Interviewer: An arginine stands out on a loop at this site, beside a strand and some helices. What protein is it part of?

Designer: A catechol 2,3-dioxygenase-like enzyme of the lactoylglutathione lyase family, here facing a helical 84-residue minibinder. Every structure and outcome is computed by comparing predicted interfaces, not measured.

Interviewer: The target sequence: MADDAPPRMRATSVSIGTPRPRQAAAFYAALLGWRVTADDGPGPGEPPEAGWAQVAPPRGETGLTINLEHERHFVAPVWPARPGEPLASQHLDVQVDGDLDAAVAHALACGARLADPQPQGDVRVMLDPDGHPFCLFV

The starting binder, our current lead: MEEEEERREFLKKEIEIMRKKILKILKDFLEKNPDNTIAKAMADTVENDYDYSQKVESEEELEEILYEFKIQYNVVRDLVKENQ

Structure prediction before any mutation:
Amino acid sequence: MADDAPPRMRATSVSIGTPRPRQAAAFYAALLGWRVTADDGPGPGEPPEAGWAQVAPPRGETGLTINLEHERHFVAPVWPARPGEPLASQHLDVQVDGDLDAAVAHALACGARLADPQPQGDVRVMLDPDGHPFCLFV
Amino acid sequence: MEEEEERREFLKKEIEIMRKKILKILKDFLEKNPDNTIAKAMADTVENDYDYSQKVESEEELEEILYEFKIQYNVVRDLVKENQ
């Protein structure tokens, strides 16, 4: 038991499916003040949106990266969830230092939308340009 | 020792060249699109990464930073194309 430890493992990224990886990467980089750190594709004969892009925390900070991966069958999720509609099964939670309303204004300026309804006073549910929900919170 | 220092200075110069190319594109774009928040954020990121790079002593890290500047160059060019 003690001598059969599993291999060491580390989560390094979260991946988000998108019809436009590089545009989505630019959005998240601007939203979070992060860097675009990888851009791969399209390959020969692939459409311009094929491949993926990555954003990472500012230099000197650690954390998971975000991979924006082309999904050719992408369908925008529906939030709040409705039976039979595409589900947003995962989302980012983004902690805001300070003024939540200012963070919402910034997200809107980057191209996000404010979702409806808003369930709590200390959280704002936003939609990214592809319709993925994410939460800003204090 | 001297060879490593020469390589680091070369990489820092290449990063400076890329910074200038990226910032020129962003400046021209922002003159026509002064409220574009993504372009403003890109400019801030380029300046911060440039400042960071000038303090880096690791050749490997400088090569990584230069690669990322080349990626950012492509992202900025795509931004301009999308807004024409």

Do tyrosine 52 to histidine, isoleucine 65 to leucine and glutamate 68 to threonine improve the binder's recognition of the target?

Designer: No, predicted recognition worsens sharply. Binder Glu68, on helix 3, forms salt bridges with the target's Arg35 and Arg59, which short, neutral threonine cannot. His52 still meets Arg59, but Leu65 loses it. The missing charge is a plausible cause, though the swaps come together.

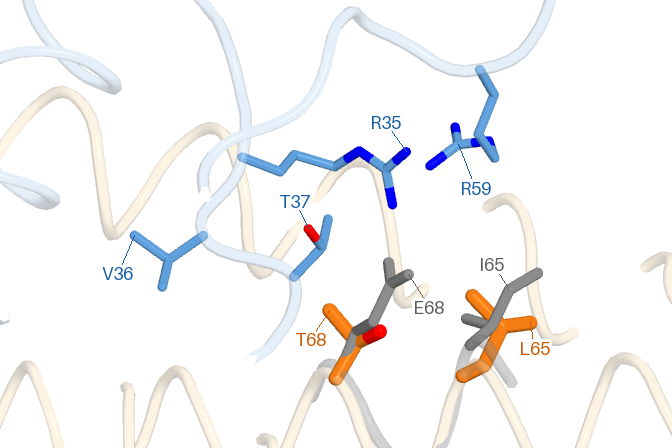
Glutamate 68 to threonine and isoleucine 65 to leucine near target Arg35 and Arg59, with old side chains gray, new ones orange and target residues blue. Only one of the repeated predictions is pictured each time, with dashes for its possible hydrogen bonds; only those that persist from model to model count as bonds in the text.

Interviewer: What's the verdict on threonine 37 to tryptophan, isoleucine 38 to histidine and alanine 41 to valine?

Designer: Unfavourable, with far weaker predicted binding and no reliable placement. The original helix 2 residues rest against the target's Ala30, Ala109 and Cys110. Bulky or polar rings may suit that nonpolar patch poorly, but that's conjecture.

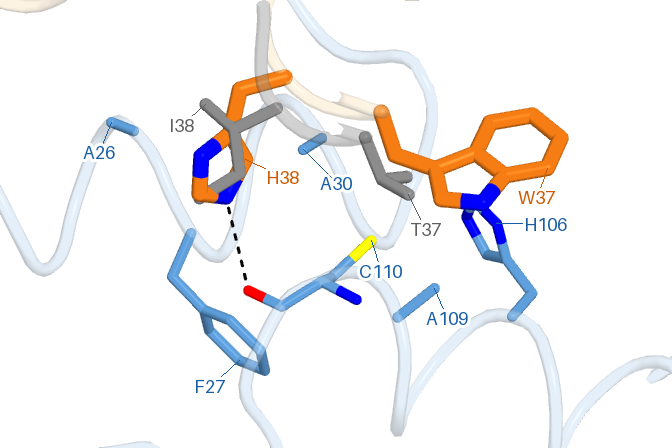
Threonine 37 to tryptophan and isoleucine 38 to histidine near target Ala30, Ala109 and Cys110.

Interviewer: Take isoleucine 65 to valine, glutamate 68 to methionine and glutamate 82 to glutamine. Is the effect on affinity positive, negative or null?

Designer: Strongly negative in the prediction, and the docking is uncertain. Methionine cannot replace Glu68's salt bridges. The variant also alters residues touching target Arg59 and Gln23, so blame may be shared.

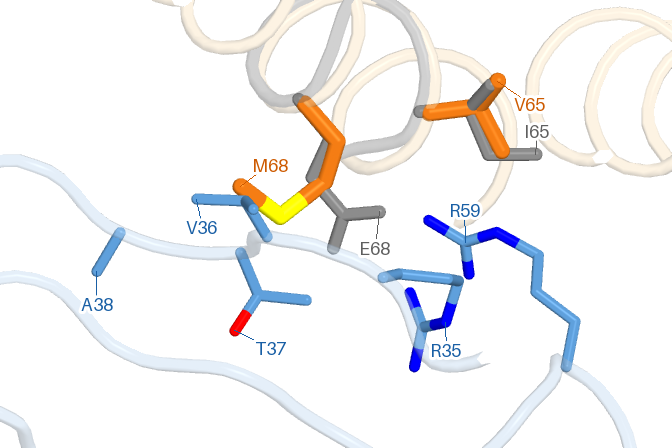
Glutamate 68 to methionine and isoleucine 65 to valine, overlaid on the earlier pose near target Arg35 and Arg59.

Interviewer: True or false: threonine 37 to glutamate, glutamate 61 to histidine and aspartate 78 to asparagine would cost some binding.

Designer: True, predicted binding drops. Binder Glu37 keeps target Ala109 and adds Cys110, but puts a charge against nonpolar side chains. The other swaps remove acids that graze the target's Arg59 and Arg22, perhaps weakening electrostatic attraction.

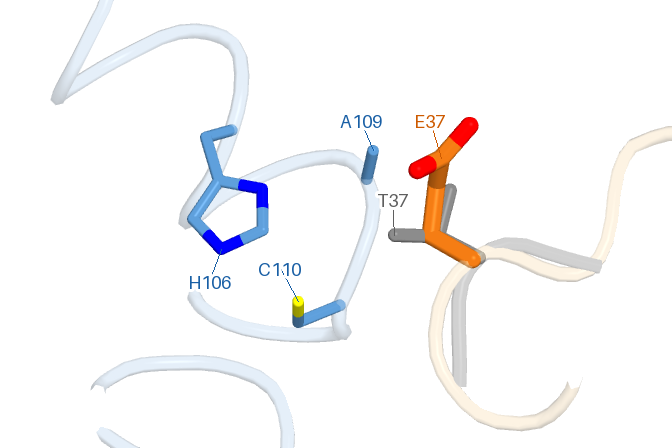
Threonine 37 to glutamate near target His106, Ala109 and Cys110.

Interviewer: Estimate whether valine 75 to alanine improves, impairs or maintains binding.

Designer: It likely improves it, and this variant becomes the current lead. The helix 3 valine only brushes target Ala26 and Val36, and alanine makes no lasting contact here. Contacts don't explain the gain, though a smaller side chain might let the helix settle better.

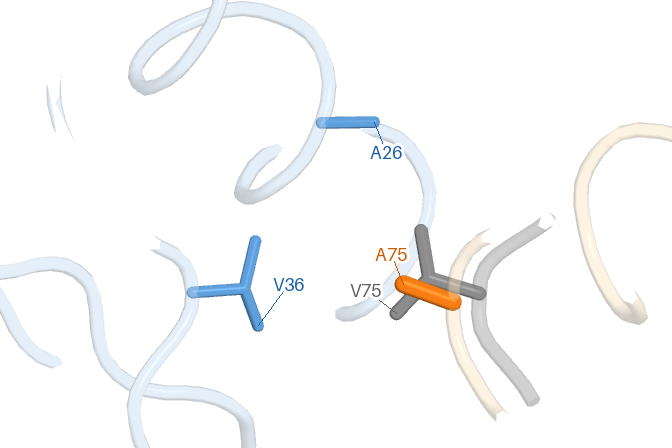
Valine 75 to alanine near target Ala26 and Val36.

Interviewer: Explain what alanine 41 to valine, aspartate 49 to glutamate and isoleucine 71 to alanine do to binding.

Designer: They enhance predicted binding, and all three join the current lead. Binder Val41 stays on target Ala30. Asp49 pairs with target Arg59, whereas the longer Glu49 bridges to Arg35 too. Ala71 gives up target Val36 but keeps Ala38 and Asp39. Binder Ile38, Met42 and Tyr67 gain contacts, suggesting a snugger fit, though no swap earns individual credit.

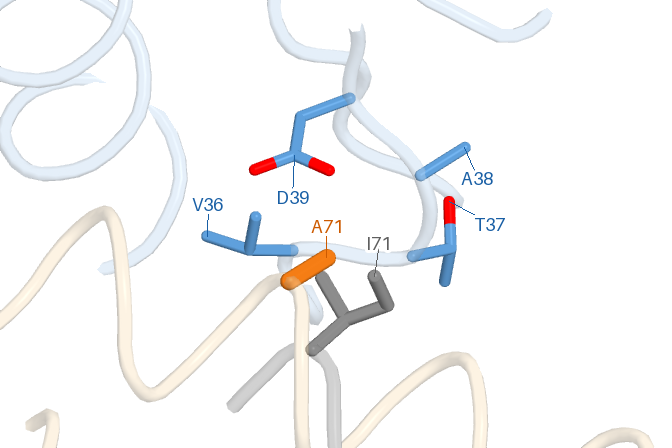
Isoleucine 71 to alanine beside target Val36 through Asp39.

Interviewer: Does glutamate 61 to arginine improve recognition?

Designer: No, predicted recognition is far worse, with no trustworthy pose. Glu61, on helix 3, only skims the target's Arg59. Reversing its charge presumably creates repulsion there, so even a peripheral position can matter.

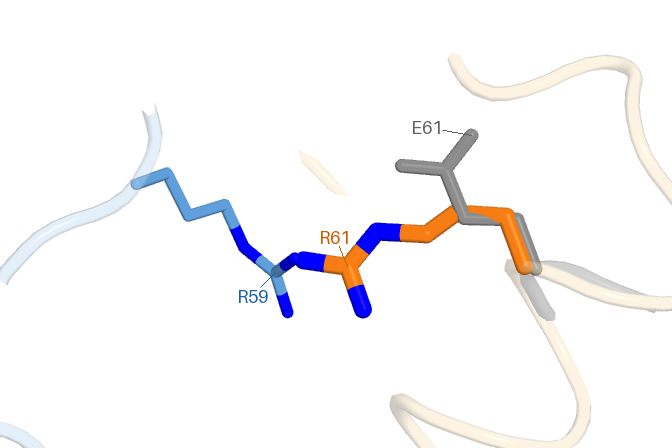
Glutamate 61 to arginine, overlaid on the earlier pose near target Arg59.

Interviewer: What's the verdict on valine 41 to leucine, glutamate 61 to alanine and asparagine 74 to threonine?

Designer: Unfavourable, with weaker modelled binding. Binder Asn74 hydrogen-bonds to target Asp39, while threonine merely rests against Asp39 and Arg22. Ala61 removes an acid near Arg59, and Leu41 still meets Ala30. Either polar loss could contribute.

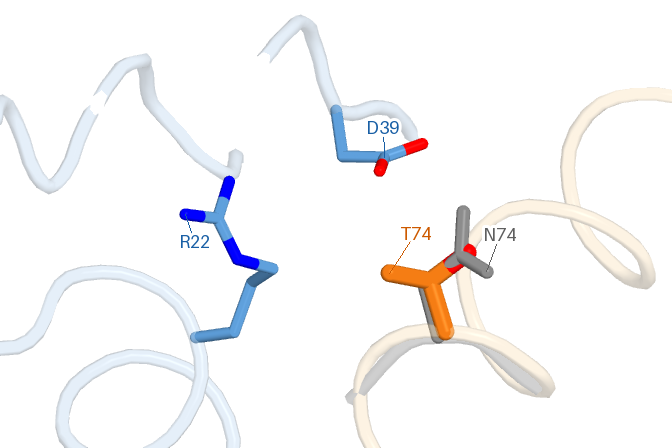
Asparagine 74 to threonine near target Arg22 and Asp39.

Interviewer: Positive, negative or null for threonine 37 to isoleucine, tyrosine 52 to leucine and glutamate 68 to valine?

Designer: Negative, by a large predicted margin. Ile37 and Leu52 keep their partners, but Val68 retains only target Thr37, losing both salt bridges. Binder Ile38 also slips off target Phe27 and Cys110. Nonpolar packing seems a poor substitute for charge pairing.

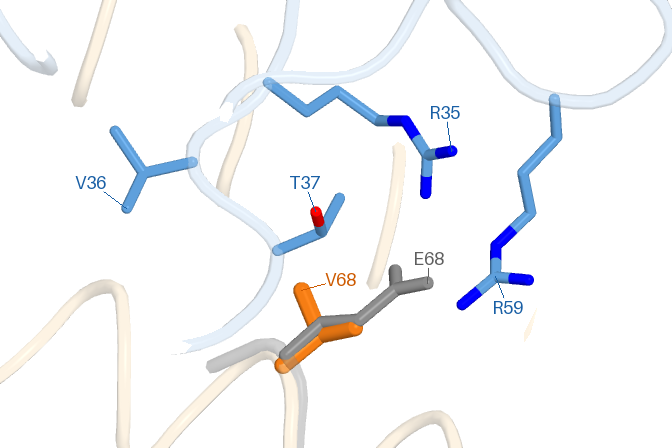
Glutamate 68 to valine near target Arg35, Thr37 and Arg59.

Interviewer: True or false: lysine 20 to glutamate, methionine 42 to phenylalanine and alanine 71 to isoleucine would cost binding.

Designer: False; predicted binding is about the same, so the current lead stays. Binder position 20, on helix 1, has no steady partner, and Phe42 keeps target Ala26. Ile71 spreads across target Val36 through Asp39, while binder Ile38 and Tyr67 lose some packing. Those changes may cancel.

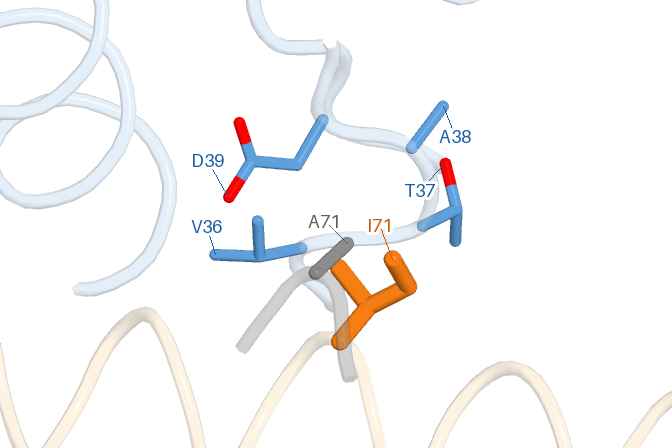
Alanine 71 to isoleucine beside target Val36 through Asp39.

Interviewer: Estimate the effect of lysine 20 to aspartate, methionine 42 to leucine and glutamine 72 to serine.

Designer: They likely improve binding, and all enter the current lead. Leu42 keeps target Ala26. Ser72 preserves glutamine's hydrogen bond to the backbone of target Val36 with less bulk, while Asp20 stays clear of the interface. Binder Arg77 now approaches target Arg22, normally a repulsive pairing, so the contacts leave this gain unexplained.

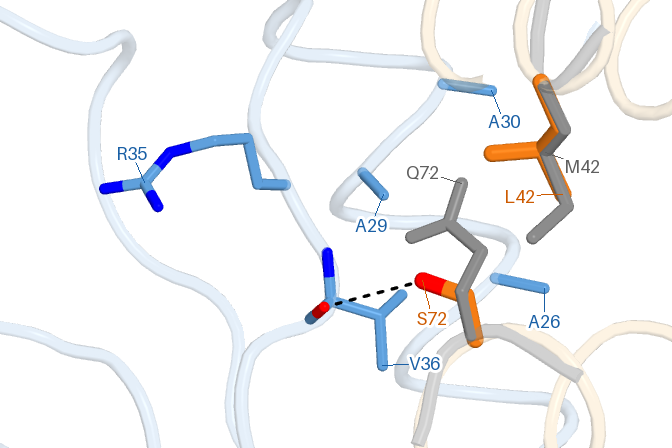
Methionine 42 to leucine and glutamine 72 to serine near target Ala26 and Val36.

Interviewer: Explain what alanine 71 to glycine does.

Designer: It severely impairs predicted binding. Alanine's methyl group sits against the target's Ala38 and Asp39, whereas glycine scarcely reaches the strand. Glycine also tends to destabilize helices, so both packing and rigidity may suffer.

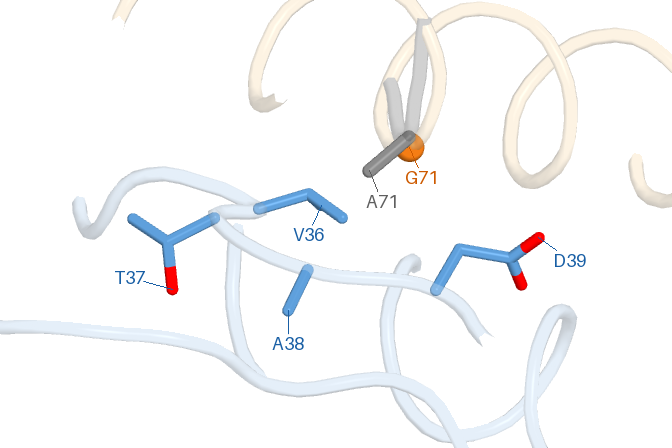
Alanine 71 to glycine beside target Val36 through Asp39.

Interviewer: Do glutamate 68 to aspartate, aspartate 78 to asparagine and glutamate 82 to aspartate improve recognition?

Designer: No, modelled recognition falls steeply. Asp68 keeps both salt bridges, but Asn78 loses the one that Asp78 now makes with target Arg22. The shorter Asp82 loses a salt bridge to target Arg20 and a hydrogen bond to Gln23. This end of helix 3 appears to need both charge and reach.

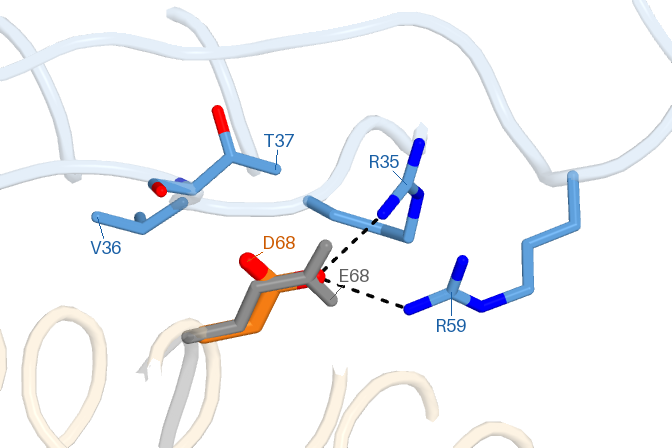
Glutamate 68 to aspartate near target Arg35 and Arg59.

Interviewer: What's the verdict on tyrosine 67 to glutamine, glutamate 68 to aspartate and aspartate 78 to threonine?

Designer: Unfavourable, with much weaker predicted binding. Gln67 abandons tyrosine's packing on target Ala38 and its hydrogen bond to the Asp39 backbone. Thr78 loses the Arg22 salt bridge, and binder Asn74 its hydrogen bond. Asp68 again keeps its bridges, though its shorter reach could still carry a cost.

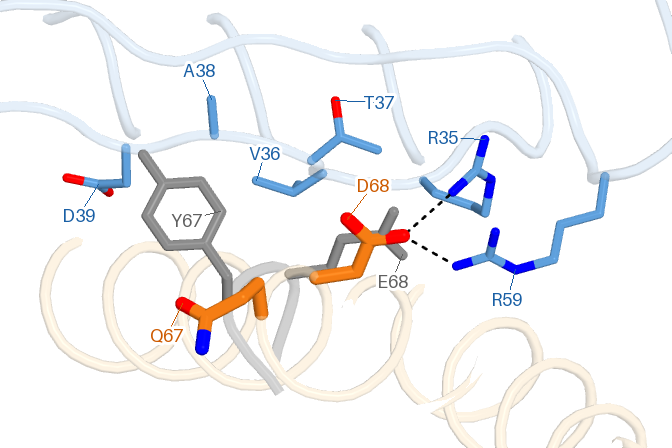
Tyrosine 67 to glutamine and glutamate 68 to aspartate near target Arg35, Ala38, Asp39 and Arg59.

Interviewer: Is tyrosine 67 to leucine positive, negative or null?

Designer: Essentially null in the prediction, and the current lead stands. Leucine gives up tyrosine's contacts with target Ala38 and Asp39 and only grazes Thr37. Those contacts therefore look dispensable, suggesting the previous variant's loss involves more than their absence.

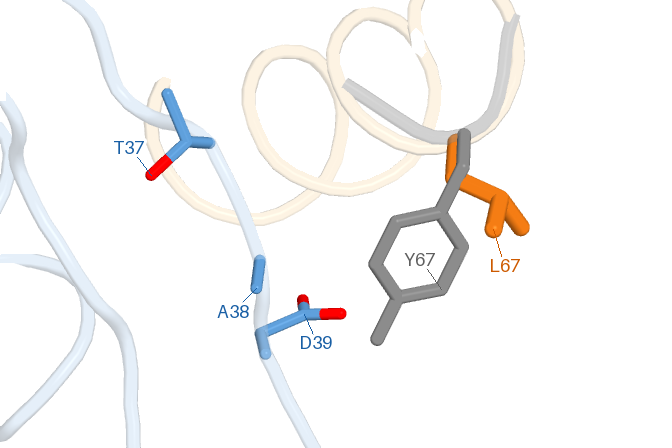
Tyrosine 67 to leucine near target Thr37, Ala38 and Asp39.

Interviewer: True or false: tyrosine 67 to lysine, alanine 71 to isoleucine and serine 72 to glutamine would cost binding.

Designer: True, much predicted binding is lost. Lys67 finds no stable partner and adds positive charge facing an arginine-rich site. Ile71 and Gln72 restore bulk against the target strand, and the hydrogen bonds from binder positions 72 and 74 disappear. Both residues appear in earlier leads, so the lysine or the combination may be responsible.

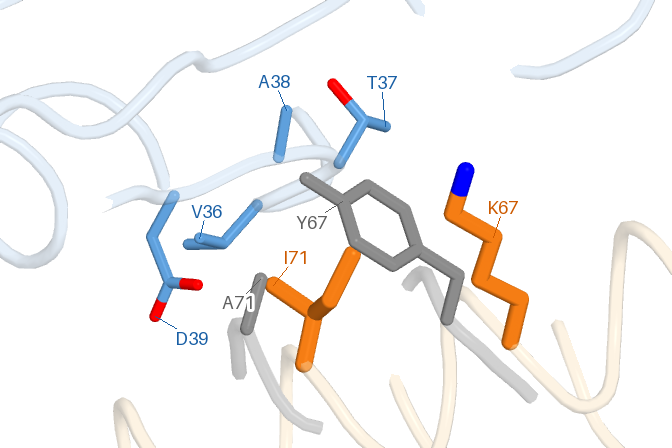
Tyrosine 67 to lysine and alanine 71 to isoleucine beside target Val36 through Asp39.

Interviewer: Which design comes out best?

Designer: The current lead, predicted to bind far better than the start, with a confidently modelled interface. It carries Asp20, Val41, Leu42, Glu49, Ala71, Ser72 and Ala75.

Its sequence: MEEEEERREFLKKEIEIMRDKILKILKDFLEKNPDNTIAKVLADTVENEYDYSQKVESEEELEEILYEFKASYNAVRDLVKENQ

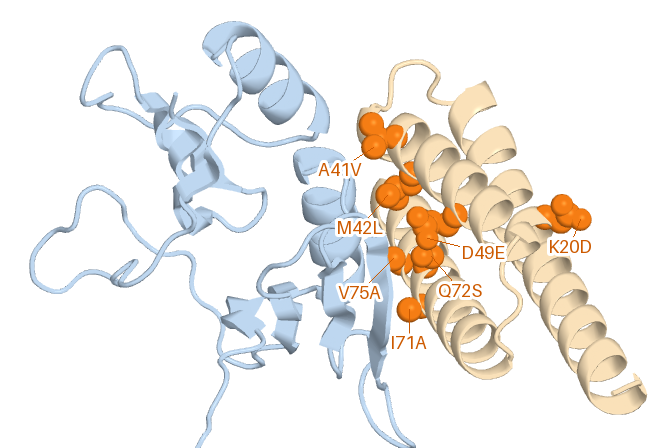
The final complex, with the target pale blue, the binder pale orange and side chains that differ from the start as orange spheres.

Interviewer: What does this target want from a binder?

Designer: The predictions favor acids facing its arginines: binder Glu49 and Glu68 at Arg35 and Arg59, Asp78 at Arg22, and Glu82 at Arg20 and Gln23. Every variant replacing Glu68 or Asp78 fares worse, though always alongside other swaps.

On helix 2, they favor Thr37 and aliphatic residues at 38, 41 and 42 against the target's patch around Ala26, Ala30, Ala109 and Cys110. Binder Tyr52 and Ile65 pack against target Arg59. Along the target strand, they favor alanine at binder positions 71 and 75, with Ser72 and Asn74 supplying hydrogen bonds. Position 67 accepts tyrosine or leucine.

The clearest things to avoid are arginine at binder position 61, near the target's Arg59, and glycine at 71, where at least a methyl group seems necessary.